# Side-chain swaps in a nanobody against a HicB-like antitoxin

The target was a bacterial protein containing a HicB-like antitoxin domain. Its site combined an N-terminal strand rich in basic residues with a helix bearing both charged and hydrophobic side chains.

Target sequence: MKDRKVEKVLKYTVVFEPSEEGGYVASVPVLPGCLSQGETFEEATKMIKDAISGYLVVLKEKGEEIPKESGEVVISKVEVYGPSL

Starting nanobody: EVQLVESGGGLVQPGGSLRLSCAASGFTFSDYHTGWFRQAPGQEREFVALIFGYTGNTDYSDSAKGRFTISRDNAKNTVYLQMNSLKPEDTGVYFCAAIEIGGGGDSGIRNRYWGQGTQVTVSS

Predicted structure:
Amino acid sequence: MKDRKVEKVLKYTVVFEPSEEGGYVASVPVLPGCLSQGETFEEATKMIKDAISGYLVVLKEKGEEIPKESGEVVISKVEVYGPSL
Amino acid sequence: EVQLVESGGGLVQPGGSLRLSCAASGFTFSDYHTGWFRQAPGQEREFVALIFGYTGNTDYSDSAKGRFTISRDNAKNTVYLQMNSLKPEDTGVYFCAAIEIGGGGDSGIRNRYWGQGTQVTVSS
Repeated sequence: MKDRKVEKVLKYTVVFEPSEEGGYVASVPVLPGCLSQGETFEEATKMIKDAISGYLVVLKEKGEEIPKESGEVVISKVEVYGPSL
Repeated sequence: EVQLVESGGGLVQPGGSLRLSCAASGFTFSDYHTGWFRQAPGQEREFVALIFGYTGNTDYSDSAKGRFTISRDNAKNTVYLQMNSLKPEDTGVYFCAAIEIGGGGDSGIRNRYWGQGTQVTVSS
């Protein structure tokens, strides 16, 4: 048994961070708990695309709203005075 | 062609366990999320569990979380649902599903495939 669904391409900002174990951990700011990792950037990218796809399917099947990015995301570093190390 | 065949359903007492199997063919697991849905008479089909195609990550409905475990055996092309602590409200027909991951070239149409279902009845 087969059905077809019309789905649009959605875009999400992904943050990649080097892992202490090697490789990268990928996270998605507007999708809480949507994480993956890979030994290379290319692998981590494949992993997070899969994770996003599955995350969105589950949200839709639970009847929950699909988060969308409402504008351009800006990632920046800011300087602050910190306590002595 | 994508084919999904469920088995392992049956009659069980409350508190009991069952293990469902879904024999899959005609696709590669890395290209599809696979999972389980259930339907009680007169109700809409509801999500139970999903295992992600490439990562193997899992997620569950609120009612299944903590009691059910989805897994797969890539060598046998089989997806499993281990159901523990079964309750009468778990009664229904359980369907295996395969959901396309990739962006299709045909205007975003994505195929979903369903098995014929296996009956699970939880009753004293």

All structures and binding effects were computed rather than measured. Residues were numbered sequentially along each chain, without an antibody scheme.

Initially, the binder's CDR1, CDR2 and neighbouring framework covered the target helix, while CDR3 paired with the strand through backbone hydrogen bonds. Each mutant was built from, and compared with, the best design so far, termed the incumbent.

## Gly102→Glu + Ile109→Glu + Asn111→Asp

By the model's reckoning, this CDR3 mutant was a stronger binder than the starting design, and it became the incumbent. Glu102 formed a salt bridge with target Lys49, where glycine had lacked a steady contact. Glu109 and Asp111 kept their predecessors' contacts and added salt bridges, the former to target Arg4 and the latter to Lys2 and Arg4. Charge complementarity probably helped, although no swap was isolated.

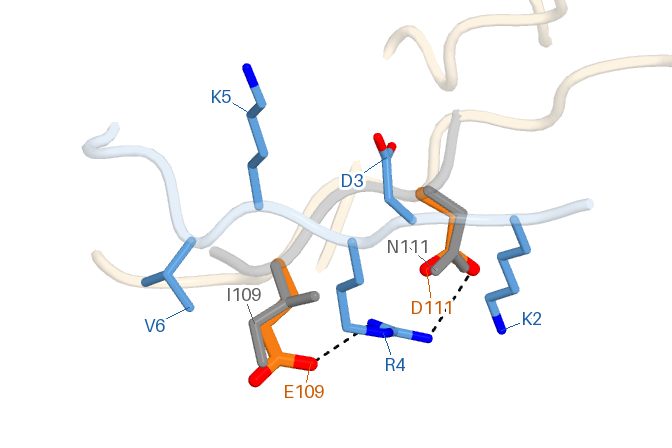
Asn111→Asp and Ile109→Glu beside target Lys2, Arg4 and Val6, with old side chains gray, new ones orange and target residues blue. Each close-up shows one of several predicted models, with close polar atoms joined by dashes; the text follows the consensus of the predictions, so the two can differ.

## Phe52→Pro

The binder with this CDR2 swap was predicted to underperform the incumbent by far. Phe52 had rested against target Ala51, Gly54 and Val58, whereas the mutant could not be placed reliably. Proline probably left that surface uncovered and may have distorted the backbone.

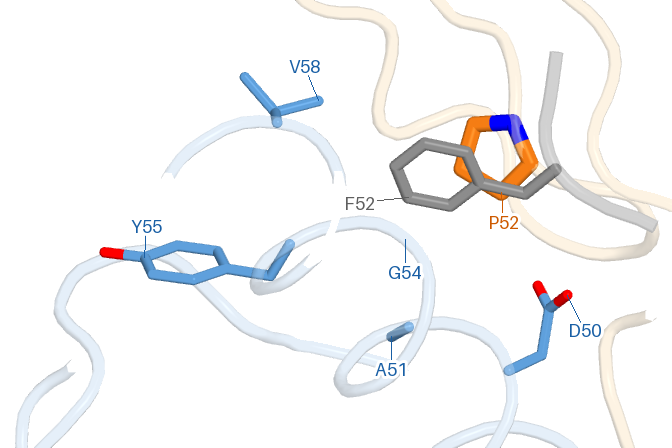
Phe52→Pro beside target Ala51, Gly54 and Val58.

## Phe52→Gln

With glutamine here, the computed verdict was again much worse binding, and no dependable pose emerged. Since glutamine lacks proline's backbone constraint, the likelier common cause was loss of the aromatic ring, which suited the flat patch at target Ala51 and Gly54.

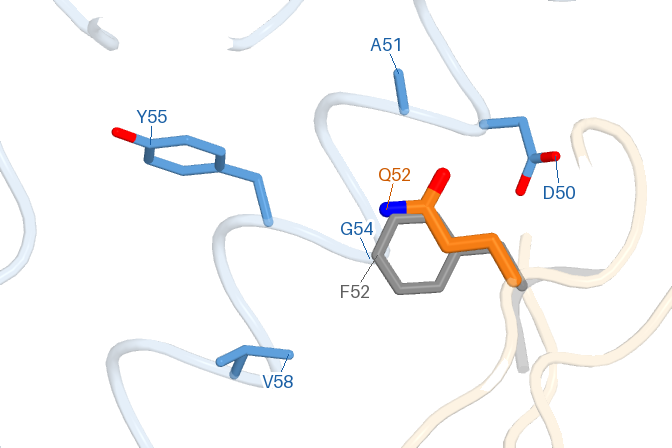
Phe52→Gln beside target Ala51, Gly54 and Val58.

## Glu109→Trp

The modelled interface was plausibly more stable after this swap, which was carried forward. Tryptophan gave up glutamate's salt bridge to target Arg4 and its contact with Val6, but still lay against Arg4. Elsewhere, binder Arg112 gained a salt bridge to target Asp3. A broad ring can pair favourably with arginine, which may have outweighed the lost charge.

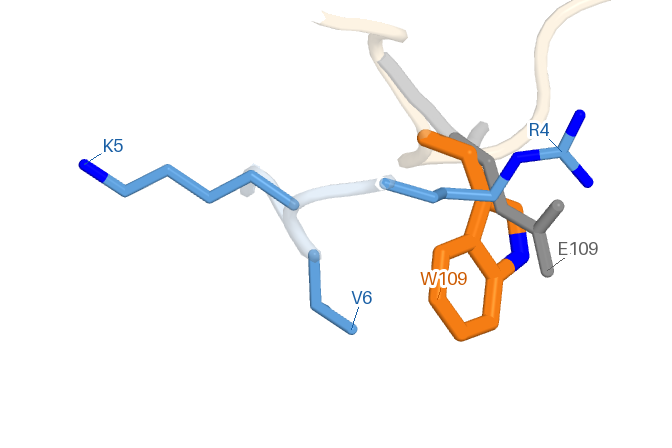
Glu109→Trp beside target Arg4, Lys5 and Val6.

## Asp111→Gly

The model rated this mutant a far weaker binder than the incumbent. Aspartate had bridged target Lys2 and Arg4, whereas glycine only grazed Asp3. Binder Arg112 and Trp114 also lost their polar links to target Asp3, suggesting that the acid had anchored this stretch of the loop.

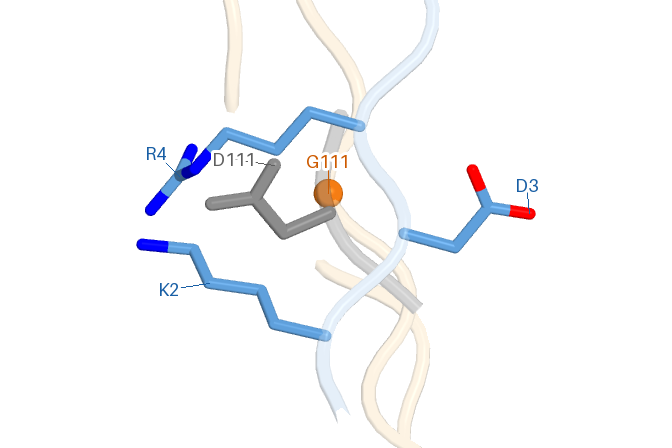
Asp111→Gly beside target Lys2, Asp3 and Arg4.

## Tyr54→Arg

This CDR2 mutant was predicted to outbind the incumbent and replaced it. Arginine preserved tyrosine's contacts with target Met47 and Asp50, and exchanged packing against Lys46 for a hydrogen bond to its backbone. Binder Ile99 and Ile101 gained helix contacts, although Phe52 lost target Val58 and binder Arg112 lost its Asp3 bridge. The new bond, with a positive charge near target Asp50, may have seated the loops better.

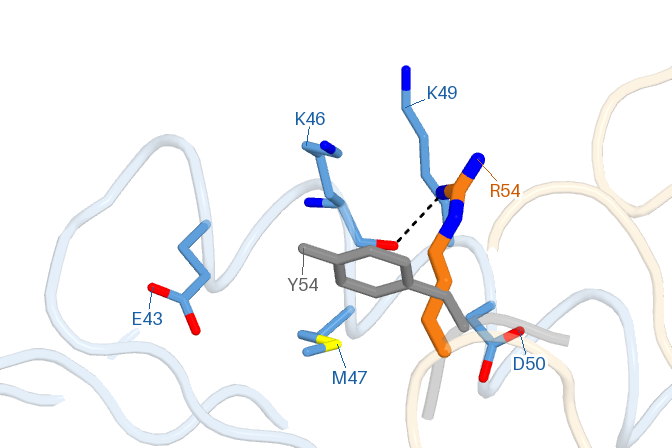
Tyr54→Arg beside target Lys46, Met47 and Asp50.

## Gly53→Ile + Ile101→Trp + Asp111→Phe

Predicted binding worsened sharply with these swaps, and the mutant's placement was uncertain. In the incumbent, the backbones of Gly53 and Ile101 had bonded to target Asp50 and Ser53, respectively, while Asp111 engaged the basic strand. Crowding or lost charge could have been responsible.

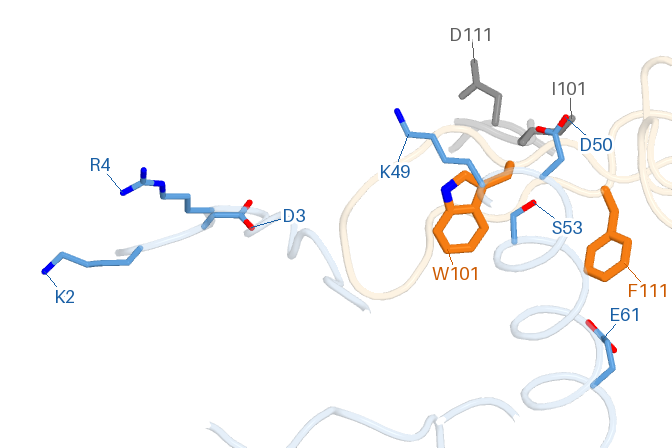
Ile101→Trp and Asp111→Phe with target Lys2, Arg4, Asp50 and Ser53.

## Arg54→Gln + Arg110→Leu + Arg112→Phe

The computed interface was plausibly far less stable after this combination. Gln54 lacked the bond to the backbone of target Lys46, Leu110 retained only packing against target Glu7, and Phe112 lost the salt bridge to target Glu61. Removing three positive charges near acidic partners probably hurt, but their shares were unresolved.

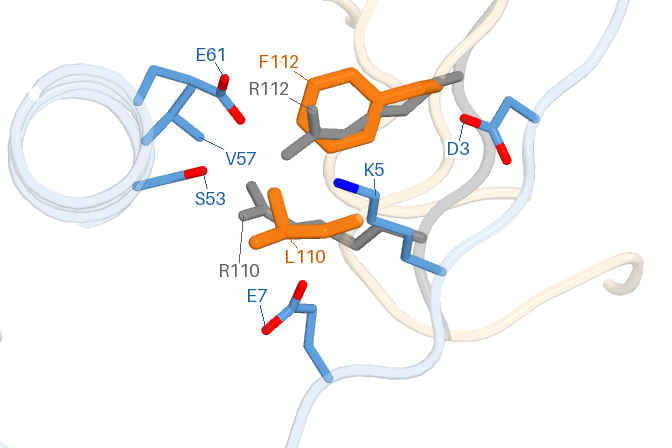
Arg112→Phe and Arg110→Leu with target Asp3, Lys5, Glu7 and Glu61.

## Trp109→Tyr

By the model's estimate, this mutant was about as good a binder as the incumbent, which kept tryptophan. Both rings leaned on target Arg4, suggesting that either aromatic face sufficed.

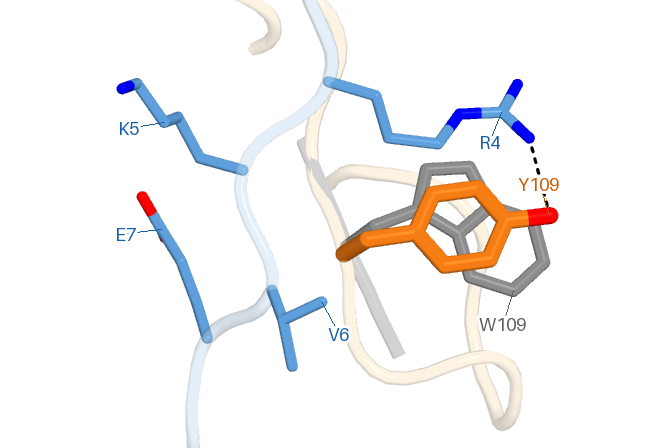
Trp109→Tyr beside target Arg4, Lys5 and Val6.

## Arg54→His

The histidine mutant was expected to fall far short of the incumbent. It still touched target Lys46, Met47 and Asp50, but, like tyrosine and glutamine, made no bond to the Lys46 backbone. Binder Asp59, Ile99 and Ile101 also lost helix interactions, despite gains at Phe52 and Arg112. Shorter and mostly neutral, histidine probably supplied neither arginine's reach nor its charge.

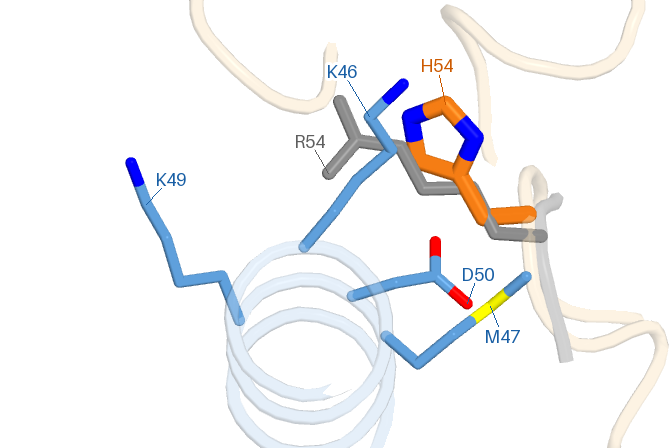
Arg54→His beside target Lys46, Met47 and Asp50.

## Ile101→Leu

The predicted verdict on this CDR3 swap was much poorer binding. Leucine still met target Asp50 but lost the backbone hydrogen bond to Ser53. The links from binder Arg54, Ile99 and Glu102 to target Lys46, Val57 and Lys49, respectively, also disappeared. Isoleucine branches closer to the backbone and may have held the loop in a shape that supported them.

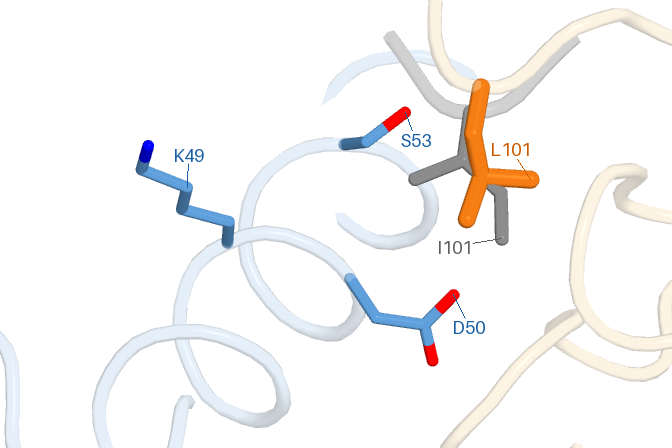
Ile101→Leu beside target Lys49, Asp50 and Ser53.

## Phe52→Leu + Ile101→Leu + Arg112→Leu

With three leucines introduced, the modelled interface appeared far less stable, and no reliable arrangement was found. The swaps removed the ring covering target Ala51, Gly54 and Tyr55 and the charge paired with Glu61. Because Ile101→Leu had been costly alone, the other two could not be judged.

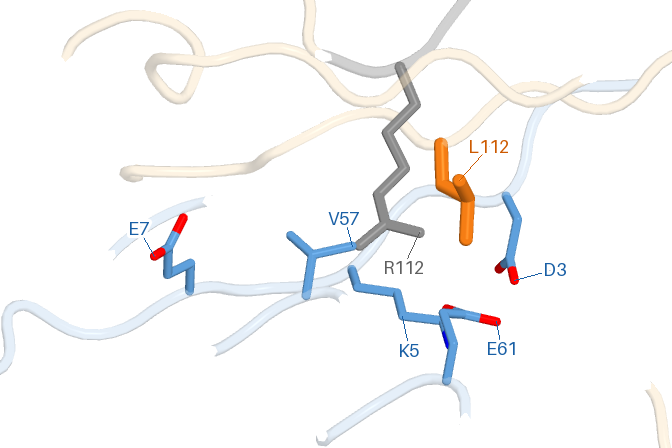
Arg112→Leu beside target Asp3, Lys5 and Glu61.

## Arg110→Leu

The model judged this mutant roughly equal to the incumbent, which stayed in place. Leucine lost the salt bridge to target Glu7 and the hydrogen bond to Ser53, yet kept the packing against Glu7 and backbone pairing with Lys5. Binder Trp109 gained strand contacts, perhaps in compensation. The charge thus seemed dispensable, so the earlier triple mutant containing this swap probably suffered from its other changes or their combination.

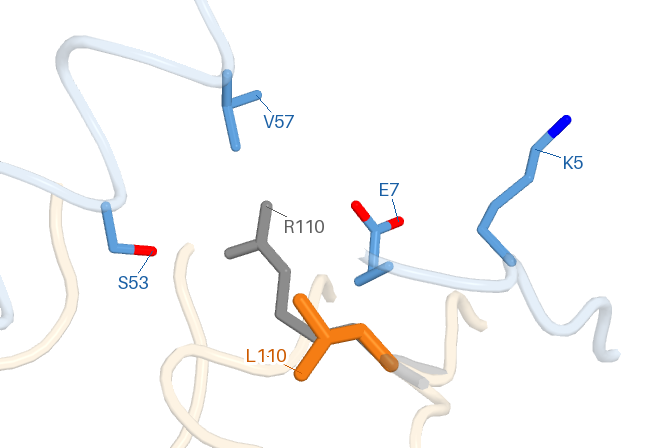
Arg110→Leu beside target Lys5, Glu7 and Ser53.

## Gly108→Met + Asp111→Tyr + Tyr113→Asp

This mutant was predicted to trail the incumbent by a wide margin and had no well-defined position on the target. Gly108 had paired with the backbone of target Glu7, while Asp111 and Tyr113 had contacted target Lys2. Losing the Asp111 salt bridges was a likely contributor, though not a separable one.

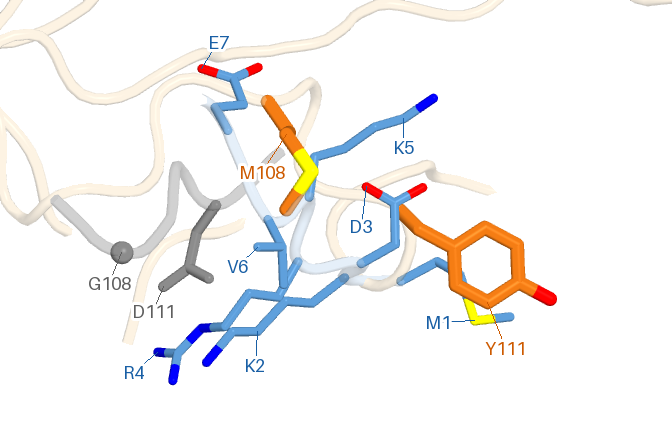
Asp111→Tyr and Gly108→Met along target Met1 to Glu7, with the mutant laid onto the incumbent's pose.

## Asp59→Lys + Ile99→Leu + Tyr113→Phe

Computed binding worsened greatly with these swaps. Lys59 replaced a salt bridge to target Lys62 with a potentially repulsive charge, and binder Tyr60 lost its backbone bond to that lysine. Leu99 scarcely reached target Val57, against which isoleucine had packed, while Phe113 preserved contact with target Lys2. The contacts implicated the first two swaps without isolating either.

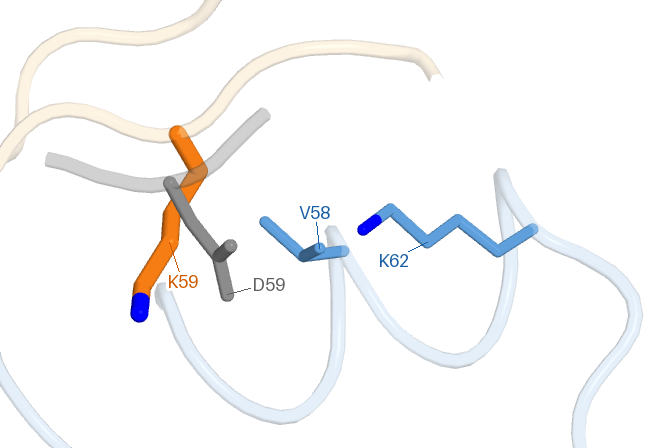
Asp59→Lys beside target Val58 and Lys62.

## Glu102→Ser

The predicted interface was plausibly much less stable with serine. The salt bridge to target Lys49 vanished without a steady replacement, and binder Arg54 and Ile101 each lost a hydrogen bond to the helix. Glutamate's length and charge probably tethered this part of CDR3.

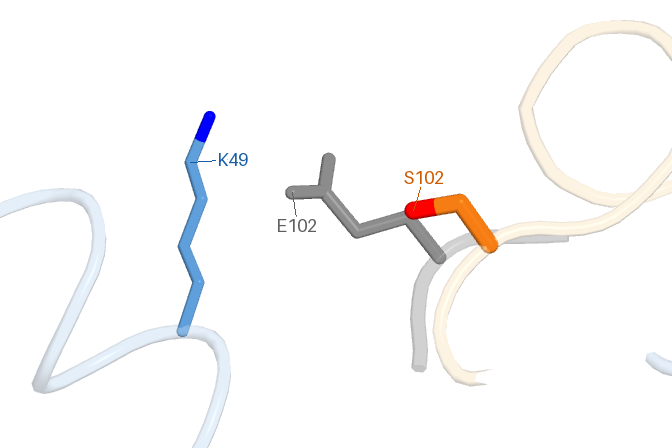
Glu102→Ser beside target Lys49.

## The final design and the target's preferences

The best design carried Tyr54→Arg + Gly102→Glu + Ile109→Trp + Asn111→Asp. It was predicted to bind far better than the starting nanobody, with a confidently modelled interface.

Final sequence: EVQLVESGGGLVQPGGSLRLSCAASGFTFSDYHTGWFRQAPGQEREFVALIFGRTGNTDYSDSAKGRFTISRDNAKNTVYLQMNSLKPEDTGVYFCAAIEIEGGGDSGWRDRYWGQGTQVTVSS

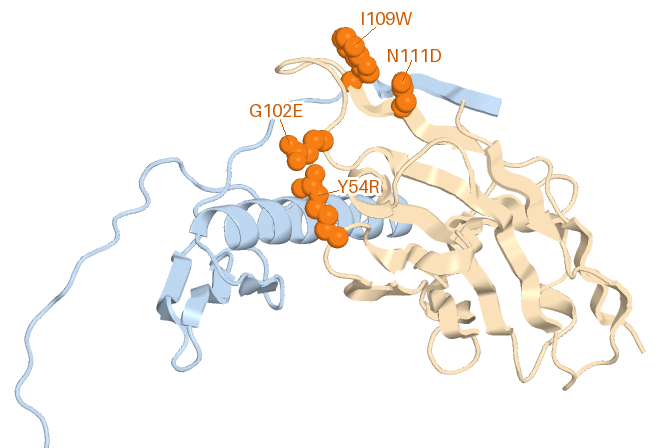
The final complex, with the target pale blue, the binder pale orange and side chains differing from the start as orange spheres.

Along the target strand, the predictions favoured CDR3 backbone pairing reinforced by aspartate at binder position 111, facing target Lys2 and Arg4, and by tryptophan or tyrosine at binder position 109. Position 110 tolerated leucine, while Arg112, which bridged to target Glu61, was never swapped alone.

Along the helix, they favoured a binder with an aromatic Phe52, a long, cationic Arg54, a β-branched Ile101 and an acidic Glu102 opposite target Lys49. Less direct evidence supported keeping binder Asp59 opposite target Lys62. They argued against removing the binder's acids at 102 or 111, losing the ring at 52, shortening Arg54, or treating leucine as equivalent to isoleucine at 101.